The starting design is a nanobody that sits against a largely helical patch of its target, a BadM/Rrf2 family transcriptional regulator from Candidatus Magasanikbacteria.

Target sequence: MLQFNKEVDYALQLLLALKSLPEGQLLSLRNFSKGSKISFLFLQRIAFKLKNSGIVKSVKGAQGGYYLAQKPQKITFKNVVDSLEGECVVANCLRAGFCCEKQKTCKVHDVFFNINTKILEYLSAINLGTIANYDK

Starting nanobody: QVQLQESGGGLVQAGGSLRLSCAASGSISSDNLMGWYRQAPGKQRELVAAISSSGETEYANSVKGRFTISRDNAANTVYLQMNSLKPEDTAVYYCNVIDMGSDEDDAEYWGQGTQVTVSS

In silico complex, binder last:
Amino acid sequence: MLQFNKEVDYALQLLLALKSLPEGQLLSLRNFSKGSKISFLFLQRIAFKLKNSGIVKSVKGAQGGYYLAQKPQKITFKNVVDSLEGECVVANCLRAGFCCEKQKTCKVHDVFFNINTKILEYLSAINLGTIANYDK
Amino acid sequence: QVQLQESGGGLVQAGGSLRLSCAASGSISSDNLMGWYRQAPGKQRELVAAISSSGETEYANSVKGRFTISRDNAANTVYLQMNSLKPEDTAVYYCNVIDMGSDEDDAEYWGQGTQVTVSS
Repeated sequence: MLQFNKEVDYALQLLLALKSLPEGQLLSLRNFSKGSKISFLFLQRIAFKLKNSGIVKSVKGAQGGYYLAQKPQKITFKNVVDSLEGECVVANCLRAGFCCEKQKTCKVHDVFFNINTKILEYLSAINLGTIANYDK
Repeated sequence: QVQLQESGGGLVQAGGSLRLSCAASGSISSDNLMGWYRQAPGKQRELVAAISSSGETEYANSVKGRFTISRDNAANTVYLQMNSLKPEDTAVYYCNVIDMGSDEDDAEYWGQGTQVTVSS
């Protein structure tokens, strides 16, 4: 069974909170940790990865915090998964830069490639701008 | 620019104790996360313990109650007190620092690792 790990789940919760911020405001990870009951240290590691991927930015200092670096509509579910778990593929032989001696003769590779392409298309179609509309 | 130096590893009998130290040289901000990871042969690197600059801690379930992480912020040093050691604790232990003090340039640093071997 395919599953996303808790890191992806918590990152989406963080990003939705950032989306909901009034303009000009910053999100404190410590305060978000208290409200969401997600470990502060775990959120620090998530925020580090999201910042390195250009999805969020931070302002340091006592009045500092985090905010989205991109418009919600540009932040896809695929972007989030890639920032946390690396390249999203269903099989190792599909990874960019992977070198497999069987690749040109492997019929199963073509099946996995097609499945992977469909999955990535769907993940790229979901973004923060549209997530709230899913519940309708 | 930041260098991490681990010390305190070695060979110890099961039930014994070791204390790991990791000193960060160079400039790091006061807003950082320090931690210890370990990697046994044939296994993936796993988090053992982490500690925030304000002293919040997190532990892997396999070490809770036996290991204690602490830090000295003035010395930029993180410690791991390992008690009641078991053969399954045998691994290379790595120090990790995430420096979050820059608006644009968060950085992650790793030590070279120190071997801990627990004999039965």

All structures here are computed rather than measured, as is every verdict on whether a replacement strengthens, weakens or preserves binding. Numbering runs sequentially along each chain, with no antibody scheme, and residues are the binder's unless marked as the target's.

In CDR1, L33 rests against target L41 and R45. In CDR2, S52 touches target L41, E56 lies on target F40 and forms a salt bridge with target R30, and E58 pairs with target R45. CDR3 gathers I98, D106 and E108 around target F48 and sets M100 against target Q44. S102, D103 and D106 engage target K51, and D103 also reaches target K60.

Q: What do I98→L and G101→P do together in CDR3?

A: They bring a predicted loss. L98 meets target F48 as isoleucine does, and P101 turns a faint contact with target K60 into a backbone hydrogen bond. Although D106 gains a salt bridge to target K60, E58 loses its bridge to target R45, and S102 and D103 lose backbone hydrogen bonds to target K51. The start remains the working design.

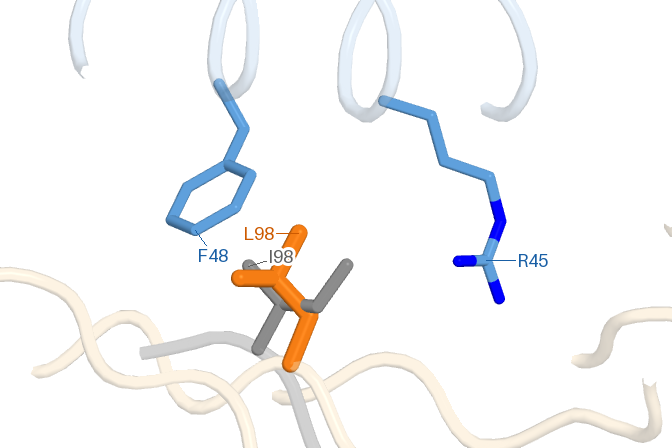
I98→L beside target R45 and F48, with the old side chain gray, the new one orange and target residues blue. Here and below, any dashes link polar atoms that lie close in one sampled model; some don't hold up in repeat predictions, and the text doesn't count them.

Q: How does the charge reversal E58→R in CDR2 fare?

A: It is predicted to diminish binding sharply. Glutamate pairs with target R45, whereas the arginine candidate cannot be placed reliably. Repulsion between positive charges is a likely cause, and E58 stays.

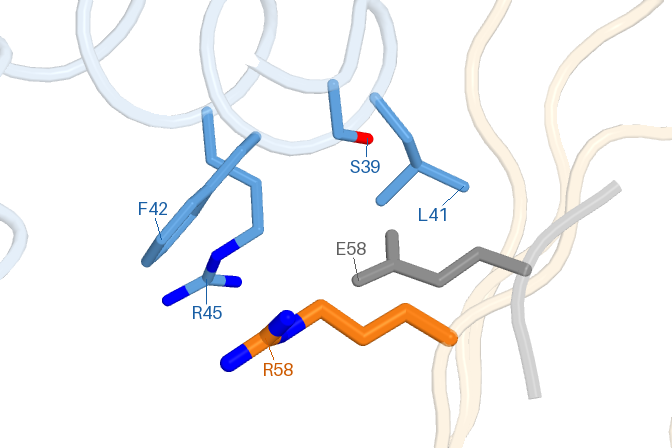
E58→R with target S39, L41, F42 and R45.

Q: What comes of L33→I, which moves a side-chain branch in CDR1?

A: The result is a predicted gain. I33 keeps target L41 and trades target R45 for target Q44, while E58 gains contact with target F42. This repacking may outweigh the loss of S52's contact with target L41 and of the S102 and D103 backbone bonds to target K51. I33 enters the working design.

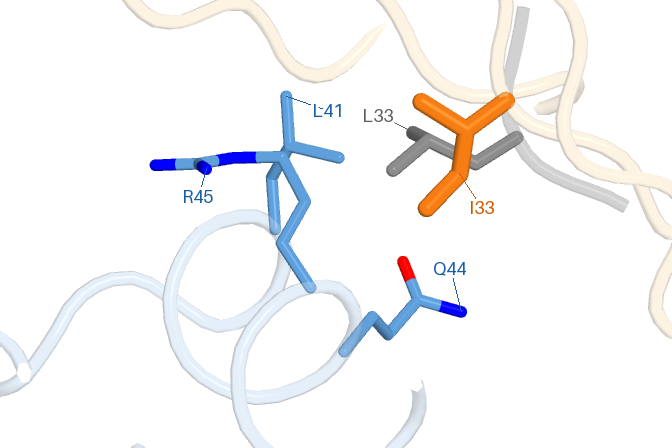
L33→I with target L41, Q44 and R45.

Q: What if CDR3 takes M100→F and E104→G?

A: This candidate is expected to be a stronger binder and becomes the working design. M100 offers a backbone hydrogen bond to target K60, while F100 lays its ring against target Q44 and F48, a plausible aromatic match. G104 makes a backbone hydrogen bond to target K51, which E104 only grazes. Neither replacement can be credited alone.

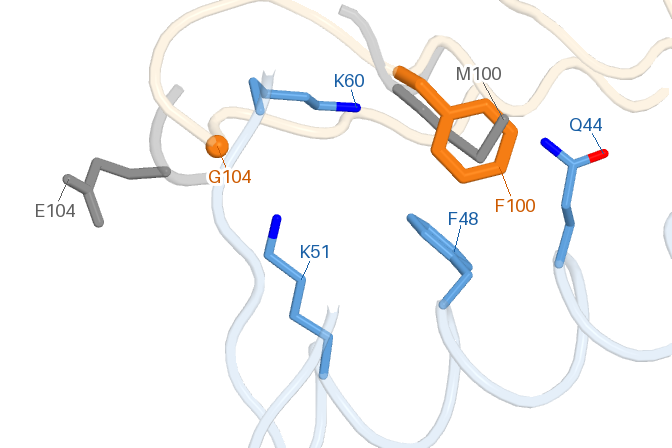
M100→F and E104→G with target Q44, F48, K51 and K60.

Q: How does E58→D, a shorter acid, compare?

A: It is predicted to destabilize the complex. D58 lies against target R45 and preserves the salt bridge, but gives up target F42. Reach seems to matter as well as charge, and glutamate is retained.

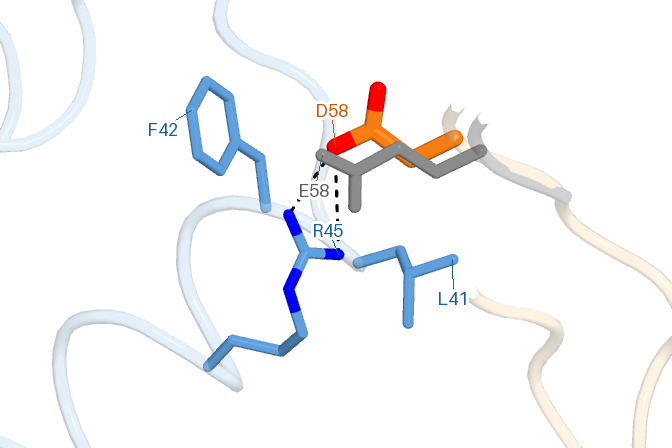
E58→D with target L41, F42 and R45.

Q: What follows from F100→Y with E108→S in CDR3?

A: A large predicted loss follows, and both are dropped. F100 and E108 each touch target F48 in the working design, but the candidate has no dependable pose. The added ring hydroxyl may fit poorly, or serine may be too short to replace glutamate.

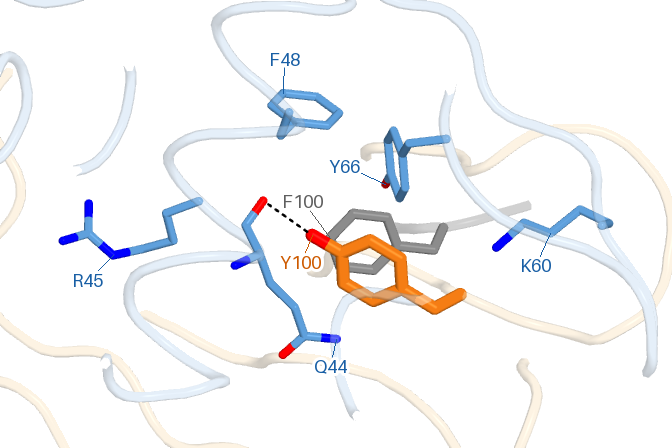
F100→Y with target Q44, R45, F48, K60 and Y66.

Q: What happens when I33→L restores the original CDR1 residue?

A: Predicted binding is about unchanged. L33 returns from target Q44 to target R45, S52 regains target L41, and S54 hydrogen-bonds to target R30, but F100 leaves target F48. Isoleucine's earlier advantage seems to depend on its surroundings. The working design keeps I33.

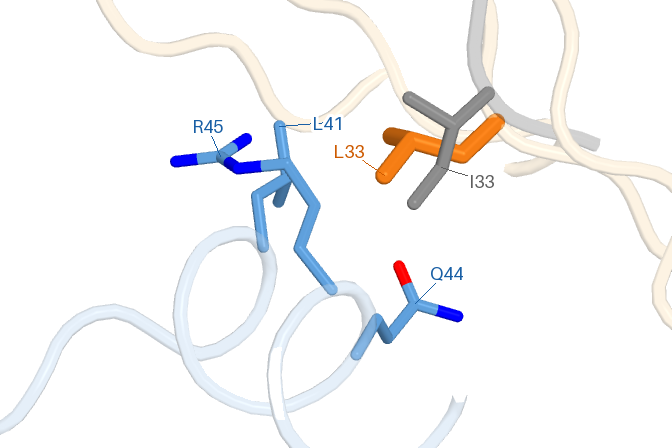
I33→L with target L41, Q44 and R45.

Q: What is the effect of F100→R?

A: The candidate is expected to be a much weaker binder. The ring that rests on target Q44 and F48 is gone, and no trustworthy pose emerges. A positive charge probably suits neither that aromatic surface nor nearby target K60, and F100 stays.

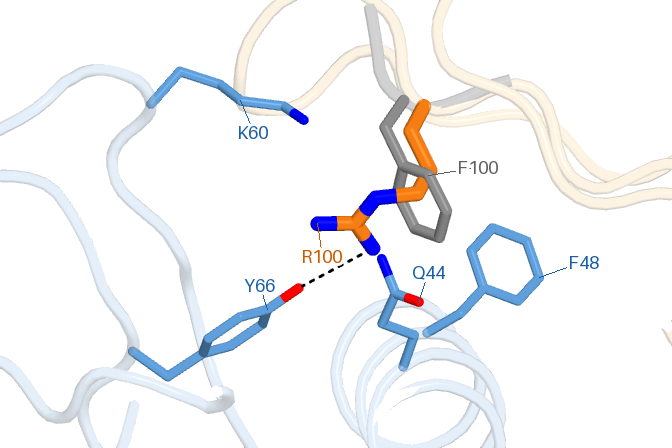
F100→R with target Q44, F48, K60 and Y66.

Q: How does S52→R in CDR2 turn out?

A: It is predicted to diminish binding and is set aside. Serine hardly reaches target L41, whereas arginine contacts target F40 and hydrogen-bonds to target Q44. However, its charge comes close to target R30, and E58 loses its salt bridge to target R45 while gaining target S39 and L41. The electrostatic costs appear to dominate.

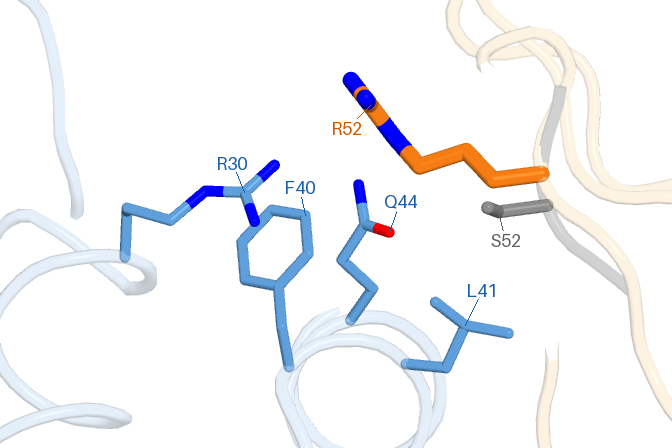
S52→R with target R30, F40, L41 and Q44.

Q: What does S102→E do in CDR3?

A: It leaves predicted binding much the same. Serine has no steady partner, and glutamate only brushes target K60, apparently too loosely for its charge to count. S102 is kept.

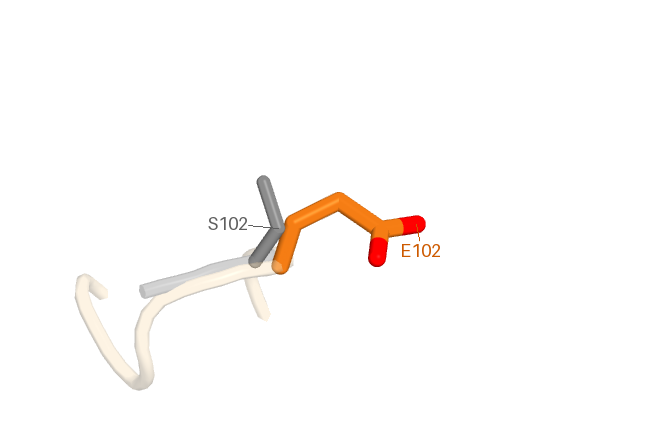
S102→E, with no target residue near enough to be drawn.

Q: What about I98→Y in the same loop?

A: It is predicted to destabilize the complex severely. Isoleucine fits against target F48, but with tyrosine the nanobody's placement becomes uncertain. The rigid ring may be too bulky here, and I98 remains.

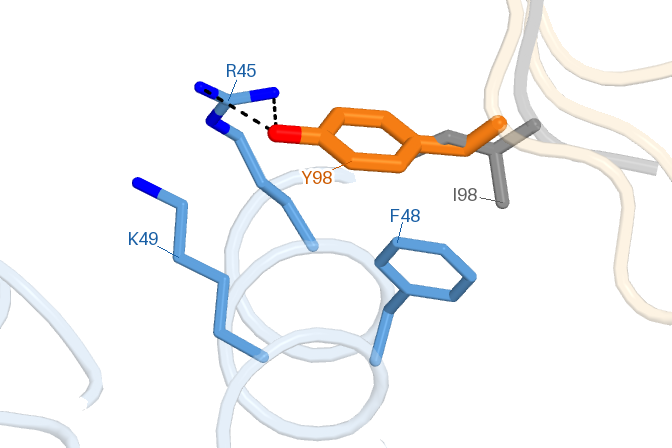
I98→Y with target R45, F48 and K49.

Q: And if E58→K accompanies I98→Y?

A: The predicted loss is large, and neither is adopted. The pair replaces partners of target F42, R45 and F48, and yields no reliable pose. Lysine plausibly repels target R45, but tyrosine alone already gives a large predicted loss, so lysine's share is unknown.

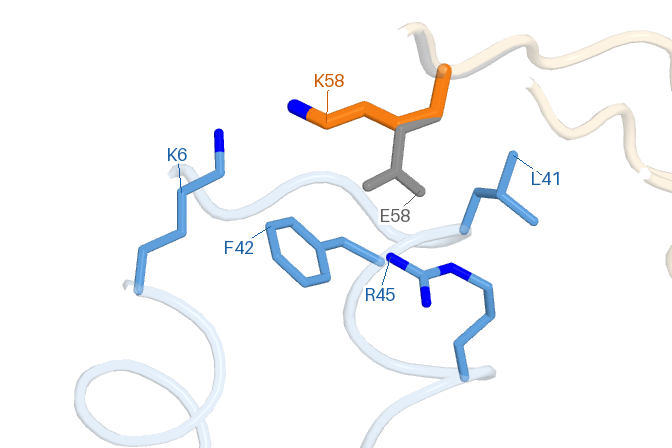
E58→K, laid onto the working design's pose, with target K6, L41, F42 and R45.

Q: How does D106→E, a longer acid in CDR3, perform?

A: A weaker binder is expected. Both acids touch target F48 and form a salt bridge with target K51, but glutamate leans on that lysine and loses the bridge to target K60. Aspartate seems better placed between these charges and stays.

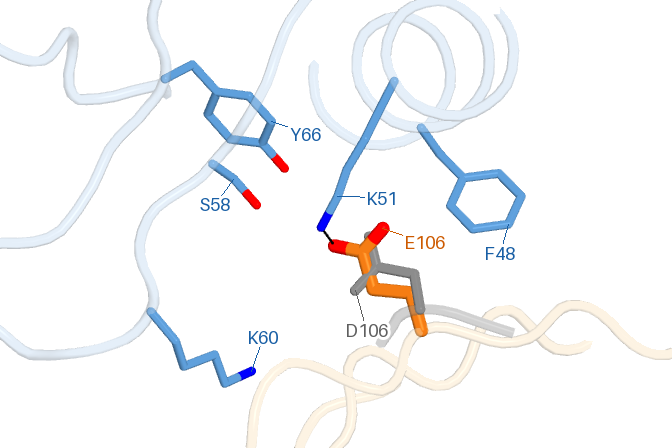
D106→E with target F48, K51, S58, K60 and Y66.

Q: What results from S52→F in CDR2 with A107→S in CDR3?

A: The pair is predicted to diminish binding and is not kept. The nanobody adopts a different pose, with F52 against target R45 and F48, whereas S52 just skims target L41. Position 107 has no steady contact either way, so the ring is the likelier cause, though it is not tested alone.

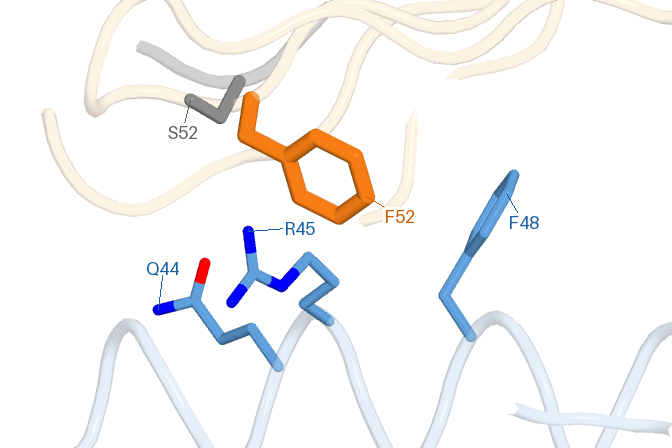
S52→F with target Q44, R45 and F48, the old binder laid onto the new pose.

Q: Where does S52→N lead?

A: It is predicted to boost binding. Asparagine turns serine's faint touch on target L41 into close packing and hydrogen-bonds to target Q44. E58 also gains target L41, and D106 settles against target K51. A modest, neutral amide apparently adds reach without repelling target R30. N52 joins the working design.

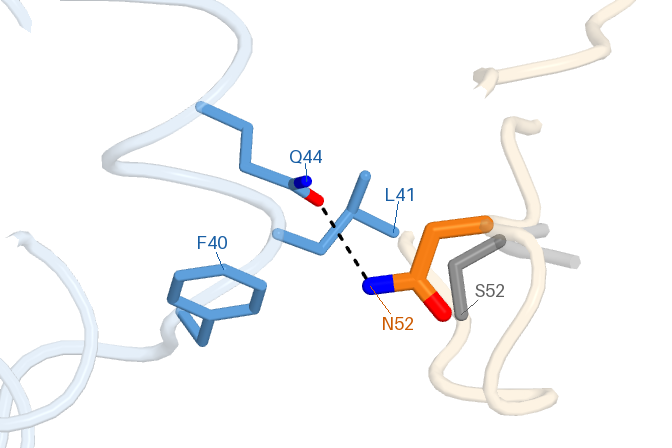
S52→N with target F40, L41 and Q44.

Q: What do A50→H and T57→K do in CDR2?

A: Together they give a predicted loss, and both are discarded. Histidine presses on target L41 and R45, which alanine only grazes, while position 57 stays marginal. E58 gains a hydrogen bond to target S39 but loses its bridge to target R45, and E56 leaves target F40. The added bulk may displace these acids.

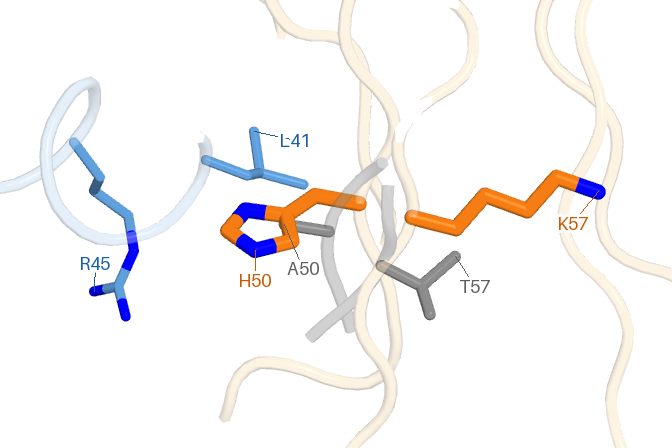
A50→H and T57→K with target L41 and R45.

Q: How do I98→M and G104→E fare in CDR3?

A: Binding is predicted to hold about steady. Methionine keeps target F48 and adds target R45, which I33 now touches too. E104 lacks glycine's light contacts with target K51 and S58, and E56 loses target F40. These shifts may cancel, and the working design is unchanged.

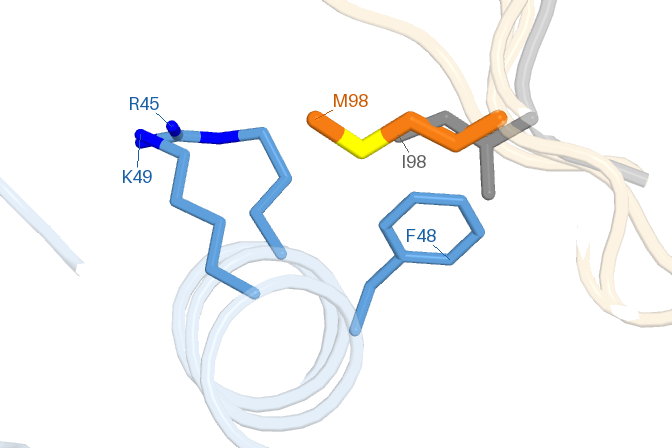
I98→M with target R45, F48 and K49.

Q: What happens with E58→W in CDR2 and D103→N in CDR3?

A: A far weaker binder is expected, and neither is carried forward. Tryptophan only skims target L41, giving up glutamate's packing and its bridge to target R45. N103 loses aspartate's faint contacts with target S58, V59 and K60. The E56 bridge to target R30 and the F100 backbone bond to target K60 also go. Earlier candidates make position 58 the main suspect.

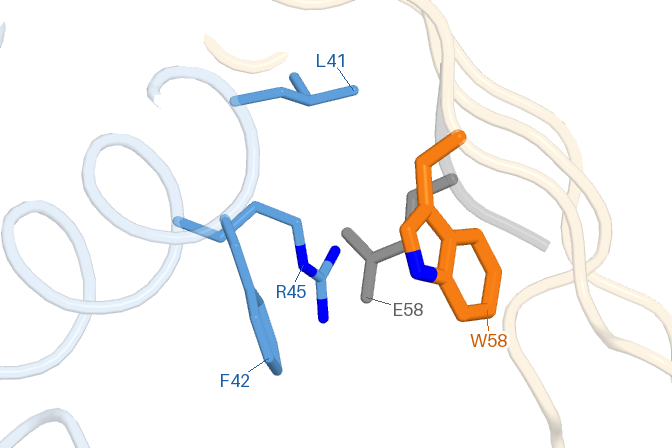
E58→W with target L41, F42 and R45.

The best design overall carries L33→I, S52→N, M100→F and E104→G. Its interface is modelled with confidence, and it is expected to be a far stronger binder than the start.

Final nanobody: QVQLQESGGGLVQAGGSLRLSCAASGSISSDNIMGWYRQAPGKQRELVAAINSSGETEYANSVKGRFTISRDNAANTVYLQMNSLKPEDTAVYYCNVIDFGSDGDDAEYWGQGTQVTVSS

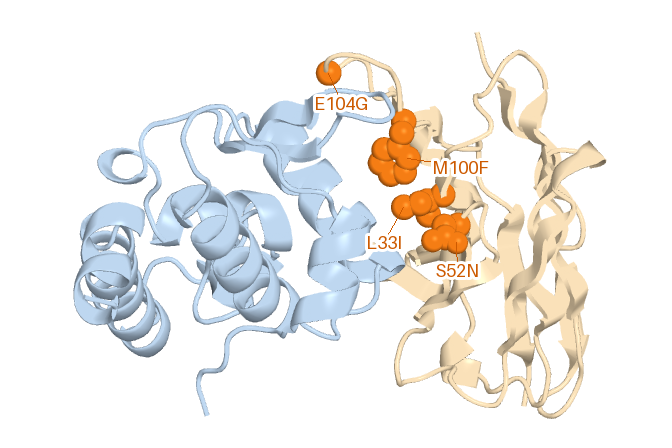
The final complex, with the target pale blue, the binder pale orange and side chains that differ from the start as orange spheres.

The predictions favor a binder that places acids against the target's positive charges and fits closely over its exposed hydrophobic residues. E56 pairs with target R30, E58 with target R45 and D106 with target K51, while D31 pairs with target K60 in the final model. Length matters, with glutamate preferred at 58 and aspartate at 106. An extra acid at 102 makes little difference.

Around target L41 and Q44, the predictions favor a branched aliphatic residue at 33, where isoleucine and leucine are comparable once CDR3 has changed, and a compact, neutral hydrogen-bonding asparagine at 52. Target F48 is best served by phenylalanine at 100 and a nonaromatic hydrophobic residue such as isoleucine at 98, with D106 and E108 alongside.

The predictions argue against arginine at 52, 58 or 100 and tyrosine at 98. With less certainty, since they come in paired replacements, they also disfavor rings at 50, 52 or 58 and tyrosine at 100. Every candidate that loses the salt bridge between position 58 and target R45 shows a predicted loss, whatever contacts it gains elsewhere.